# Reading a nanobody interface on a TetR family regulator

A phenylalanine projects from a helix of the target, with two aspartates and a glutamine just before it and nonpolar side chains nearby. The target is the C-terminal domain-containing protein of the TetR transcriptional regulator family from Acinetobacter, and the binder is a 123-residue nanobody. Every structure and outcome here is computed, with no binding experiment behind it.

Target sequence: MSAELSIHQIFREKLSSLYDSWKILVEECVQKAKDKDQIRINLPAASIADFLINSWEGATMRAKVEKSSKPFDEFDQIIFSSLFSQ

Starting nanobody: QVQLQESGGGLVQAGGSLRLTCALSERIDVFNRMGWFRQPPGKEREFVASLSWSSGSTHYTDSVKGRFTISRDNAENTLYLQMNSLKTEDTAVYYCAALSLFRGGRPVFSQYWGQGTQVTVSS

Here is the predicted structure of the unmutated complex.
Amino acid sequence: MSAELSIHQIFREKLSSLYDSWKILVEECVQKAKDKDQIRINLPAASIADFLINSWEGATMRAKVEKSSKPFDEFDQIIFSSLFSQ
Amino acid sequence: QVQLQESGGGLVQAGGSLRLTCALSERIDVFNRMGWFRQPPGKEREFVASLSWSSGSTHYTDSVKGRFTISRDNAENTLYLQMNSLKTEDTAVYYCAALSLFRGGRPVFSQYWGQGTQVTVSS
Repeated sequence: MSAELSIHQIFREKLSSLYDSWKILVEECVQKAKDKDQIRINLPAASIADFLINSWEGATMRAKVEKSSKPFDEFDQIIFSSLFSQ
Repeated sequence: QVQLQESGGGLVQAGGSLRLTCALSERIDVFNRMGWFRQPPGKEREFVASLSWSSGSTHYTDSVKGRFTISRDNAENTLYLQMNSLKTEDTAVYYCAALSLFRGGRPVFSQYWGQGTQVTVSS
């Protein structure tokens, strides 16, 4: 499956012209999850969104350098097991 | 709307085995990571096992490593948890869960949960 490549391409397109819009979309998703008590961490949705975007960018760079999906696997595992609960 | 439905729970003696099944209402390729949590009596829900949809990478909590195996069947749109060498401390309600970070290239960051299935391990 080429899901990693598709996500990478879409991320680049968002960064080229619509970064603020992409951040707003992520923040809205986080706020909805917080409203449903699905986020363990009591921080503003904007702060959580910034963390998610920065961490995703970091994982993307590492995945390219390492030619490995491991950074993405660790990224989504941390979110799965720790950030979202209940 | 994504729906998850667990089955396969029940009463089993210590040392025995059970296989939990999670049926998904949508094709699995819309999820980034899926897995299982459990809630023991009187305790908070805790992580058990997970599987990355794209890479097949798995993670397990320490107490189940070597005894539990998470797997999937794309043709049946199903996630499994094979539980061997069961112990009384494995008694819990087991929940199937999914995390979707992206759908159709959009960030969604959505969490989905099943209703839970009871596993009771007797000595």

Numbering is sequential along each chain, not by an antibody scheme. The phenylalanine is target F80, initially surrounded by binder R33, F37, F47, S50, A97 and L99. The binder's CDR2 loop faces target D73 and Q77, while CDR3 reaches across to W22, V26 and C29. Each step mutates the running best and is compared with it.

## Step 1: F109L

With F109L, would the binder be expected to hold the target more firmly?

Prediction: No, less firmly. Binder F109, in CDR3, rests against target V26, C29, L52 and F84. Leucine is also nonpolar but smaller, and may fill that space less well in this version of the loop. The variant has no reliable pose to confirm this.

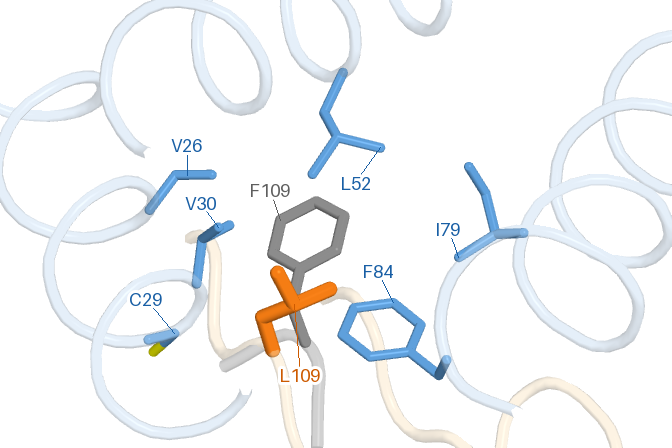
F109L near target V26, C29, L52 and F84, with the old side chain gray, the new one orange and target residues blue. In every panel, a dashed line is a polar contact in that particular model; the text counts only contacts that most of the models share.

## Step 2: F102I+F109Q

Is F102I+F109Q predicted to improve on the running best?

Prediction: No, it is a large step backward. In CDR3, F102 lies against target W22 and W56, and F109 occupies its nonpolar patch. Isoleucine gives up a ring, and glutamine brings a polar amide among greasy neighbors. Either could be costly, but the variant's placement is uncertain and the effects cannot be separated.

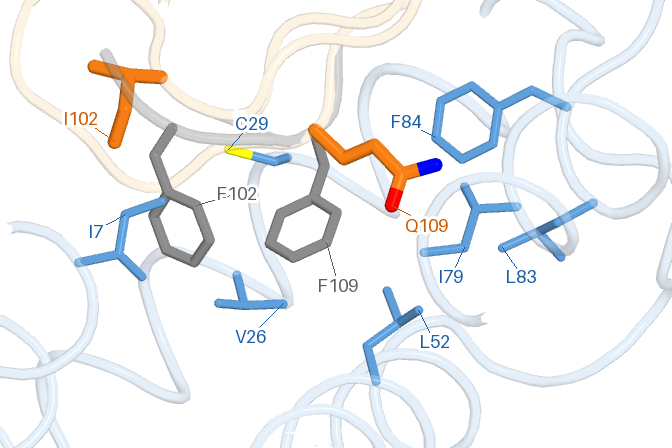
F102I+F109Q laid onto the earlier pose, near target V26, C29, L52 and F84.

## Step 3: S110T+Q111F

Is the modelled interaction likely to be reinforced by S110T+Q111F?

Prediction: Yes, greatly reinforced. CDR3 position 110 makes no lasting contact as serine or threonine. Q111 touches target F84, whereas F111 packs against both F80 and F84 and hydrogen-bonds to Q38 through its backbone. Elsewhere, binder R33 loses its hydrogen bond to Q77, and S57 its packing on D73.

A ring joining two target rings is a plausible source of the gain, though neither mutation is tested alone. Both are carried forward in the new running best.

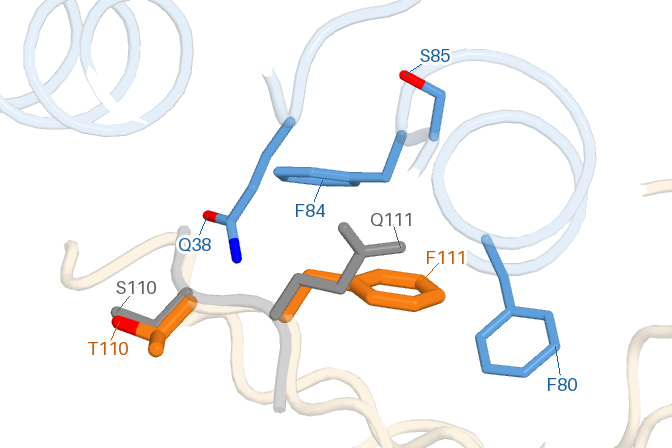
S110T+Q111F near target Q38, F80, F84 and S85.

## Step 4: R33K

Is R33K worth synthesizing if the goal is tighter predicted binding?

Prediction: No, it probably binds worse. R33, in CDR1, forms a salt bridge with target D76 and a hydrogen bond to the D73 backbone. Lysine still packs along D76, Q77 and F80 and adds a hydrogen bond to Q77, but loses the salt bridge and the backbone bond. Arginine's broad guanidinium group seems to span partners that lysine's compact amine cannot.

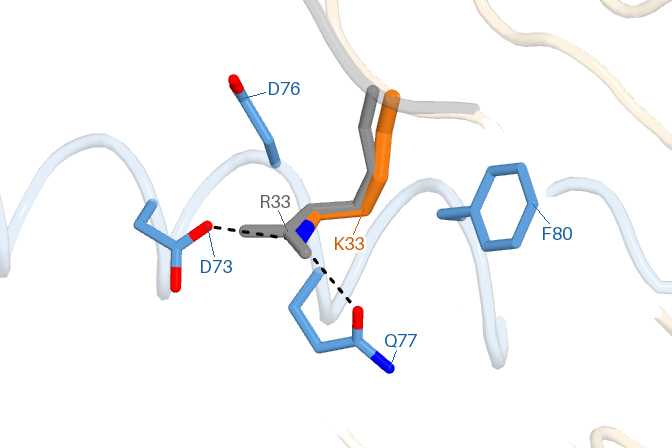
R33K beside target D73, D76, Q77 and F80.

## Step 5: S52R

Does S52R help, hurt or leave predicted binding alone?

Prediction: It is neutral. S52, in CDR2, hydrogen-bonds to target D73. Arginine instead packs against F72, D73 and D76 and forms a salt bridge with D76. Binder R33 regains its bond to Q77, while S55 loses its bond to D73. Gains and losses apparently cancel, and serine stays.

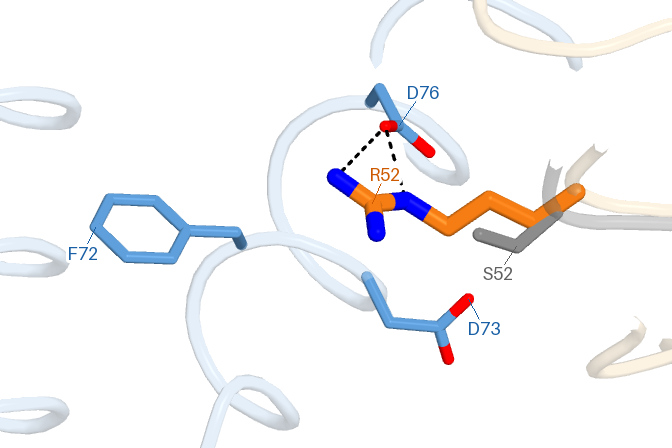
S52R beside target F72, D73 and D76.

## Step 6: V30I

Will V30I let the binder engage the target more strongly in the model?

Prediction: No, about as strongly. Binder position 30, in CDR1, has no steady contact with the target as either residue. The extra carbon presumably has nothing there to grip, and the mutation is not kept.

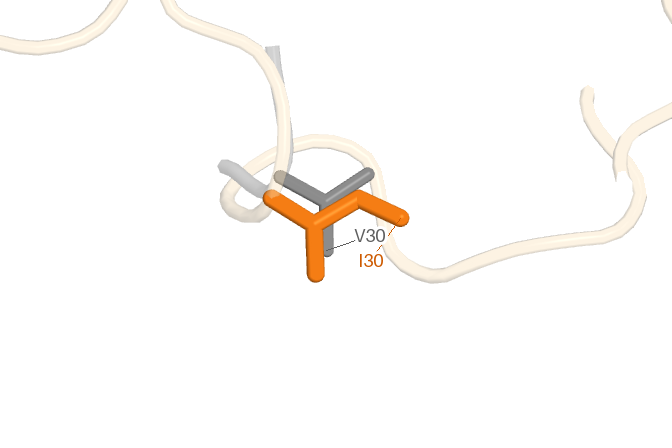
V30I on the binder, with no target residue close enough to draw.

## Step 7: G35L+V108T

Would G35L+V108T be expected to give a firmer hold?

Prediction: No, a far weaker one. G35, in CDR1, only grazes target F80, and V108, in CDR3, only brushes C29. Leucine may crowd the space around F80, while threonine adds a hydroxyl at a nonpolar edge. With no dependable pose, neither can be singled out.

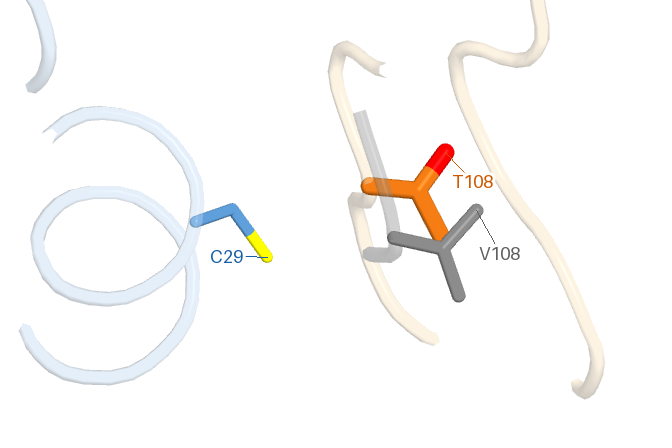
V108T laid onto the earlier pose, near target C29.

## Step 8: M34L+F111N

Is M34L+F111N a predicted improvement on the running best?

Prediction: No, a major setback. M34, in CDR1, makes only glancing contact with target F80, while F111 packs against F80 and F84. Replacing that ring with small, polar asparagine is the likelier cause. However, the complex cannot be modelled with confidence, and M34L may contribute.

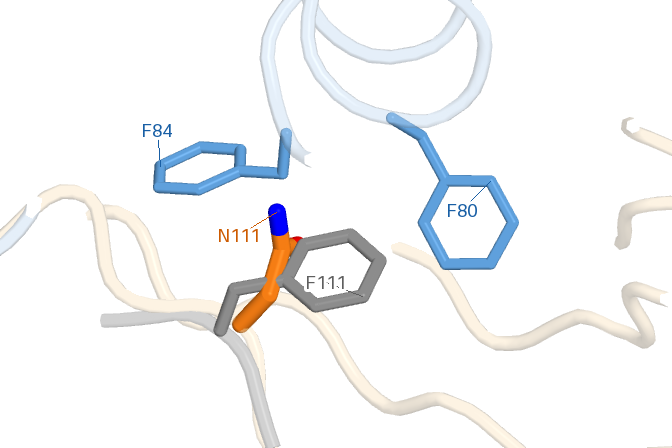
F111N laid onto the earlier pose, near target F80 and F84.

## Step 9: F109S

Is F109S likely to reinforce the computed interaction?

Prediction: No, it is likely undermined, and badly. In the running best, F109 packs against target V26, C29 and L52. Serine just reaches C29. This single mutation suggests that the patch needs a substantial nonpolar side chain to cover it.

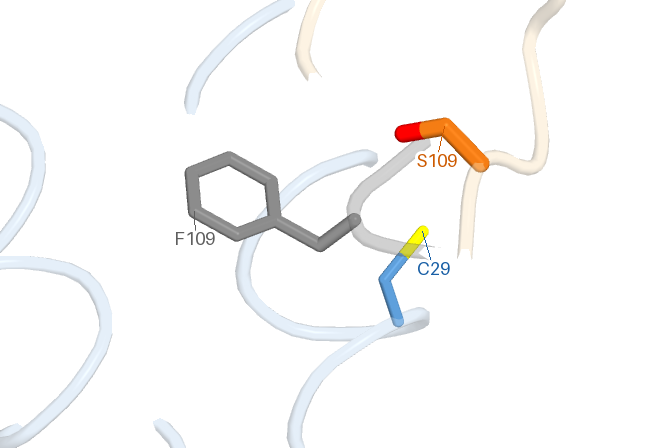
F109S near target C29, with the old binder laid onto the new pose.

## Step 10: L99T+F111Y

For tighter predicted binding, is L99T+F111Y worth making?

Prediction: No, it probably binds worse. L99, in CDR3, touches target I79, F80 and F84, but the shorter threonine keeps only F80. Y111 packs against I79 and F84, losing the F80 contact and the backbone bond to Q38. Binder E44 gains a contact with Q86. Both mutations add hydroxyls to a nonpolar cluster, and either may account for the decline.

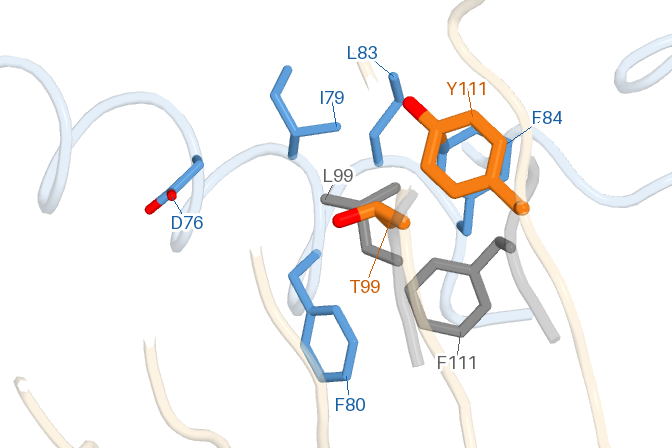
L99T+F111Y near target I79, F80 and F84.

## Step 11: S50G+P107E

How does S50G+P107E rate in the model: helpful, harmful or neutral?

Prediction: It hurts severely. S50, in CDR2, hydrogen-bonds to target Q77 and touches F80, and glycine has no side chain to offer. P107, in CDR3, sits against W22, L25 and V26. Glutamate brings charge to that nonpolar surface and removes proline's rigidity. No trustworthy pose emerges, so both explanations remain inferences.

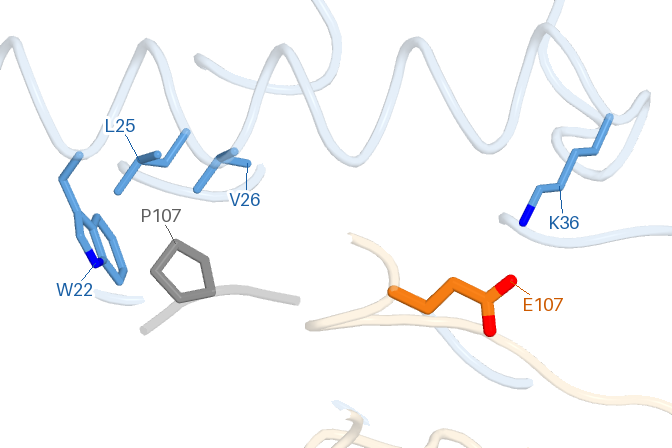
P107E laid onto the earlier pose, near target W22, L25 and V26.

## Step 12: S52Y

Will S52Y strengthen the binder's predicted engagement?

Prediction: No, it weakens it. Tyrosine trades serine's hydrogen bond to target D73 for packing against F72, D73 and D76. As with arginine, binder R33 gains a bond to Q77 and S55 loses its bond to D73. Here L99 also loses F84, and there is no new salt bridge. Bulk without a compensating charge seems a poor exchange beside these aspartates.

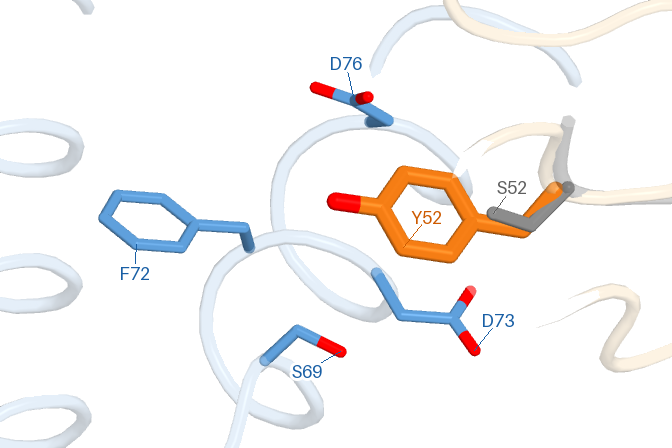
S52Y beside target F72, D73 and D76.

## Step 13: P107D+F111G

With P107D+F111G, would the modelled grip be firmer?

Prediction: No, much looser. Aspartate puts a charge where P107 meets target W22, L25 and V26, and glycine removes the ring that meets F80 and F84. Two nonpolar anchors change at once and the pose is unresolved, so their shares of the loss are unknown.

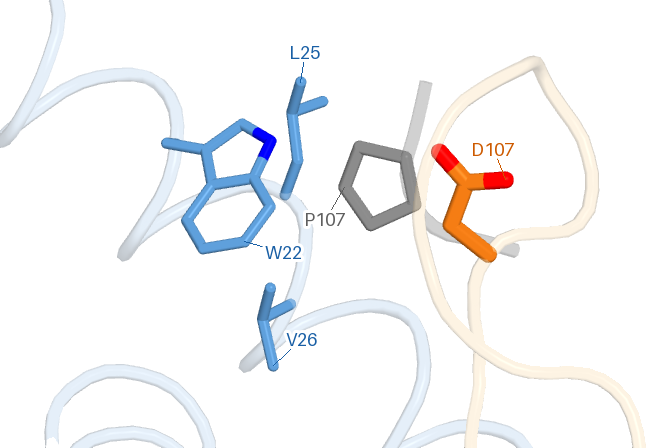
P107D laid onto the earlier pose, near target W22, L25 and V26.

## Step 14: G35R

Is G35R predicted to surpass the running best?

Prediction: No, it falls far behind. G35 lies at the very edge of target F80, and with arginine there the binder has no convincing placement. Together with the earlier leucine variant, this suggests that glycine matters by leaving room for the target's ring.

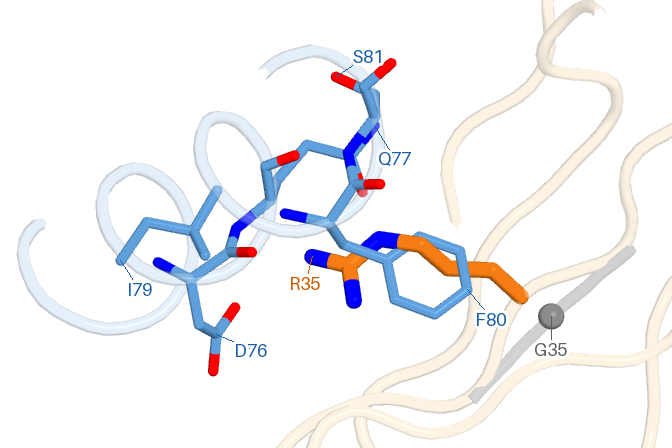
G35R laid onto the earlier pose, near target D76, Q77 and F80.

## Step 15: F109L

Is F109L likely to reinforce the modelled interaction of the current running best?

Prediction: Yes, likely reinforced. F109 packs against target V26, C29 and L52, whereas leucine settles against C29, V30 and F84. Binder L99 gives up its F84 contact.

The same mutation fares worse in step 1, and the only sequence difference is S110T+Q111F. Those neighbors may reshape the loop so that leucine fits better, although the contacts do not establish how. F109L joins the running best.

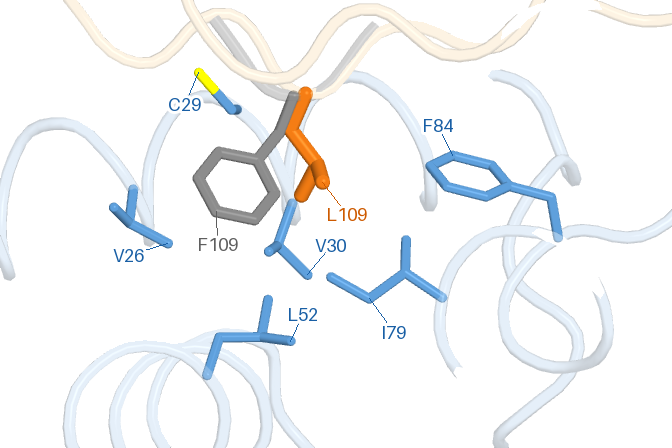
F109L among target V26, C29, V30, L52 and F84.

## Step 16: R33F

Is R33F worth synthesizing for tighter predicted binding?

Prediction: No, it probably binds far worse. R33 now forms salt bridges with target D73 and D76, hydrogen-bonds to Q77 and the D73 backbone, and packs against F80. Phenylalanine could pack but cannot supply those polar bonds, which plausibly explains the loss. The variant's own pose is too uncertain to read.

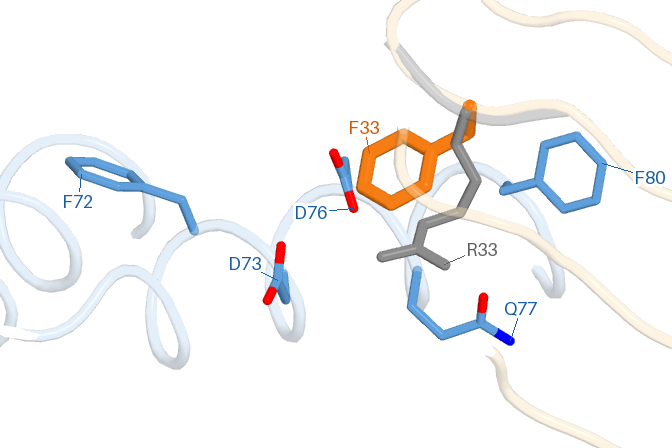
R33F laid onto the earlier pose, near target D73, D76, Q77 and F80.

## The best design and what the target wants

The overall best carries F109L+S110T+Q111F. It is predicted to bind far better than the start, with moderate confidence in the modelled interface.

Final nanobody: QVQLQESGGGLVQAGGSLRLTCALSERIDVFNRMGWFRQPPGKEREFVASLSWSSGSTHYTDSVKGRFTISRDNAENTLYLQMNSLKTEDTAVYYCAALSLFRGGRPVLTFYWGQGTQVTVSS

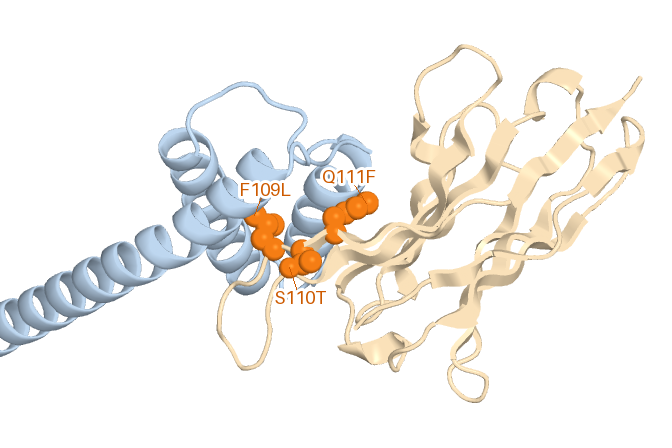
The final complex, with the target pale blue, the binder pale orange and the side chains that differ from the start as orange spheres.

The predictions favor a nonpolar enclosure for target F80 and F84. Binder F37, F47, A97, L99 and F111 surround F80, and glycine at 35 appears to leave it room. Binder position 109 needs a sizeable nonpolar side chain near target C29, with leucine preferred once T110 and F111 are present. Binder F102 and P107 cover the surface around target W22, though they are only ever mutated alongside other positions.

Along target D73, D76 and Q77, the predictions favor arginine at binder position 33, supported in the model by hydrogen bonds from S50, S55 and S57. Serine and arginine do about equally well at 52. The predictions argue against bulk at 35, tyrosine at 52, lysine or phenylalanine at 33, and small, polar or charged replacements for the nonpolar CDR3 anchors.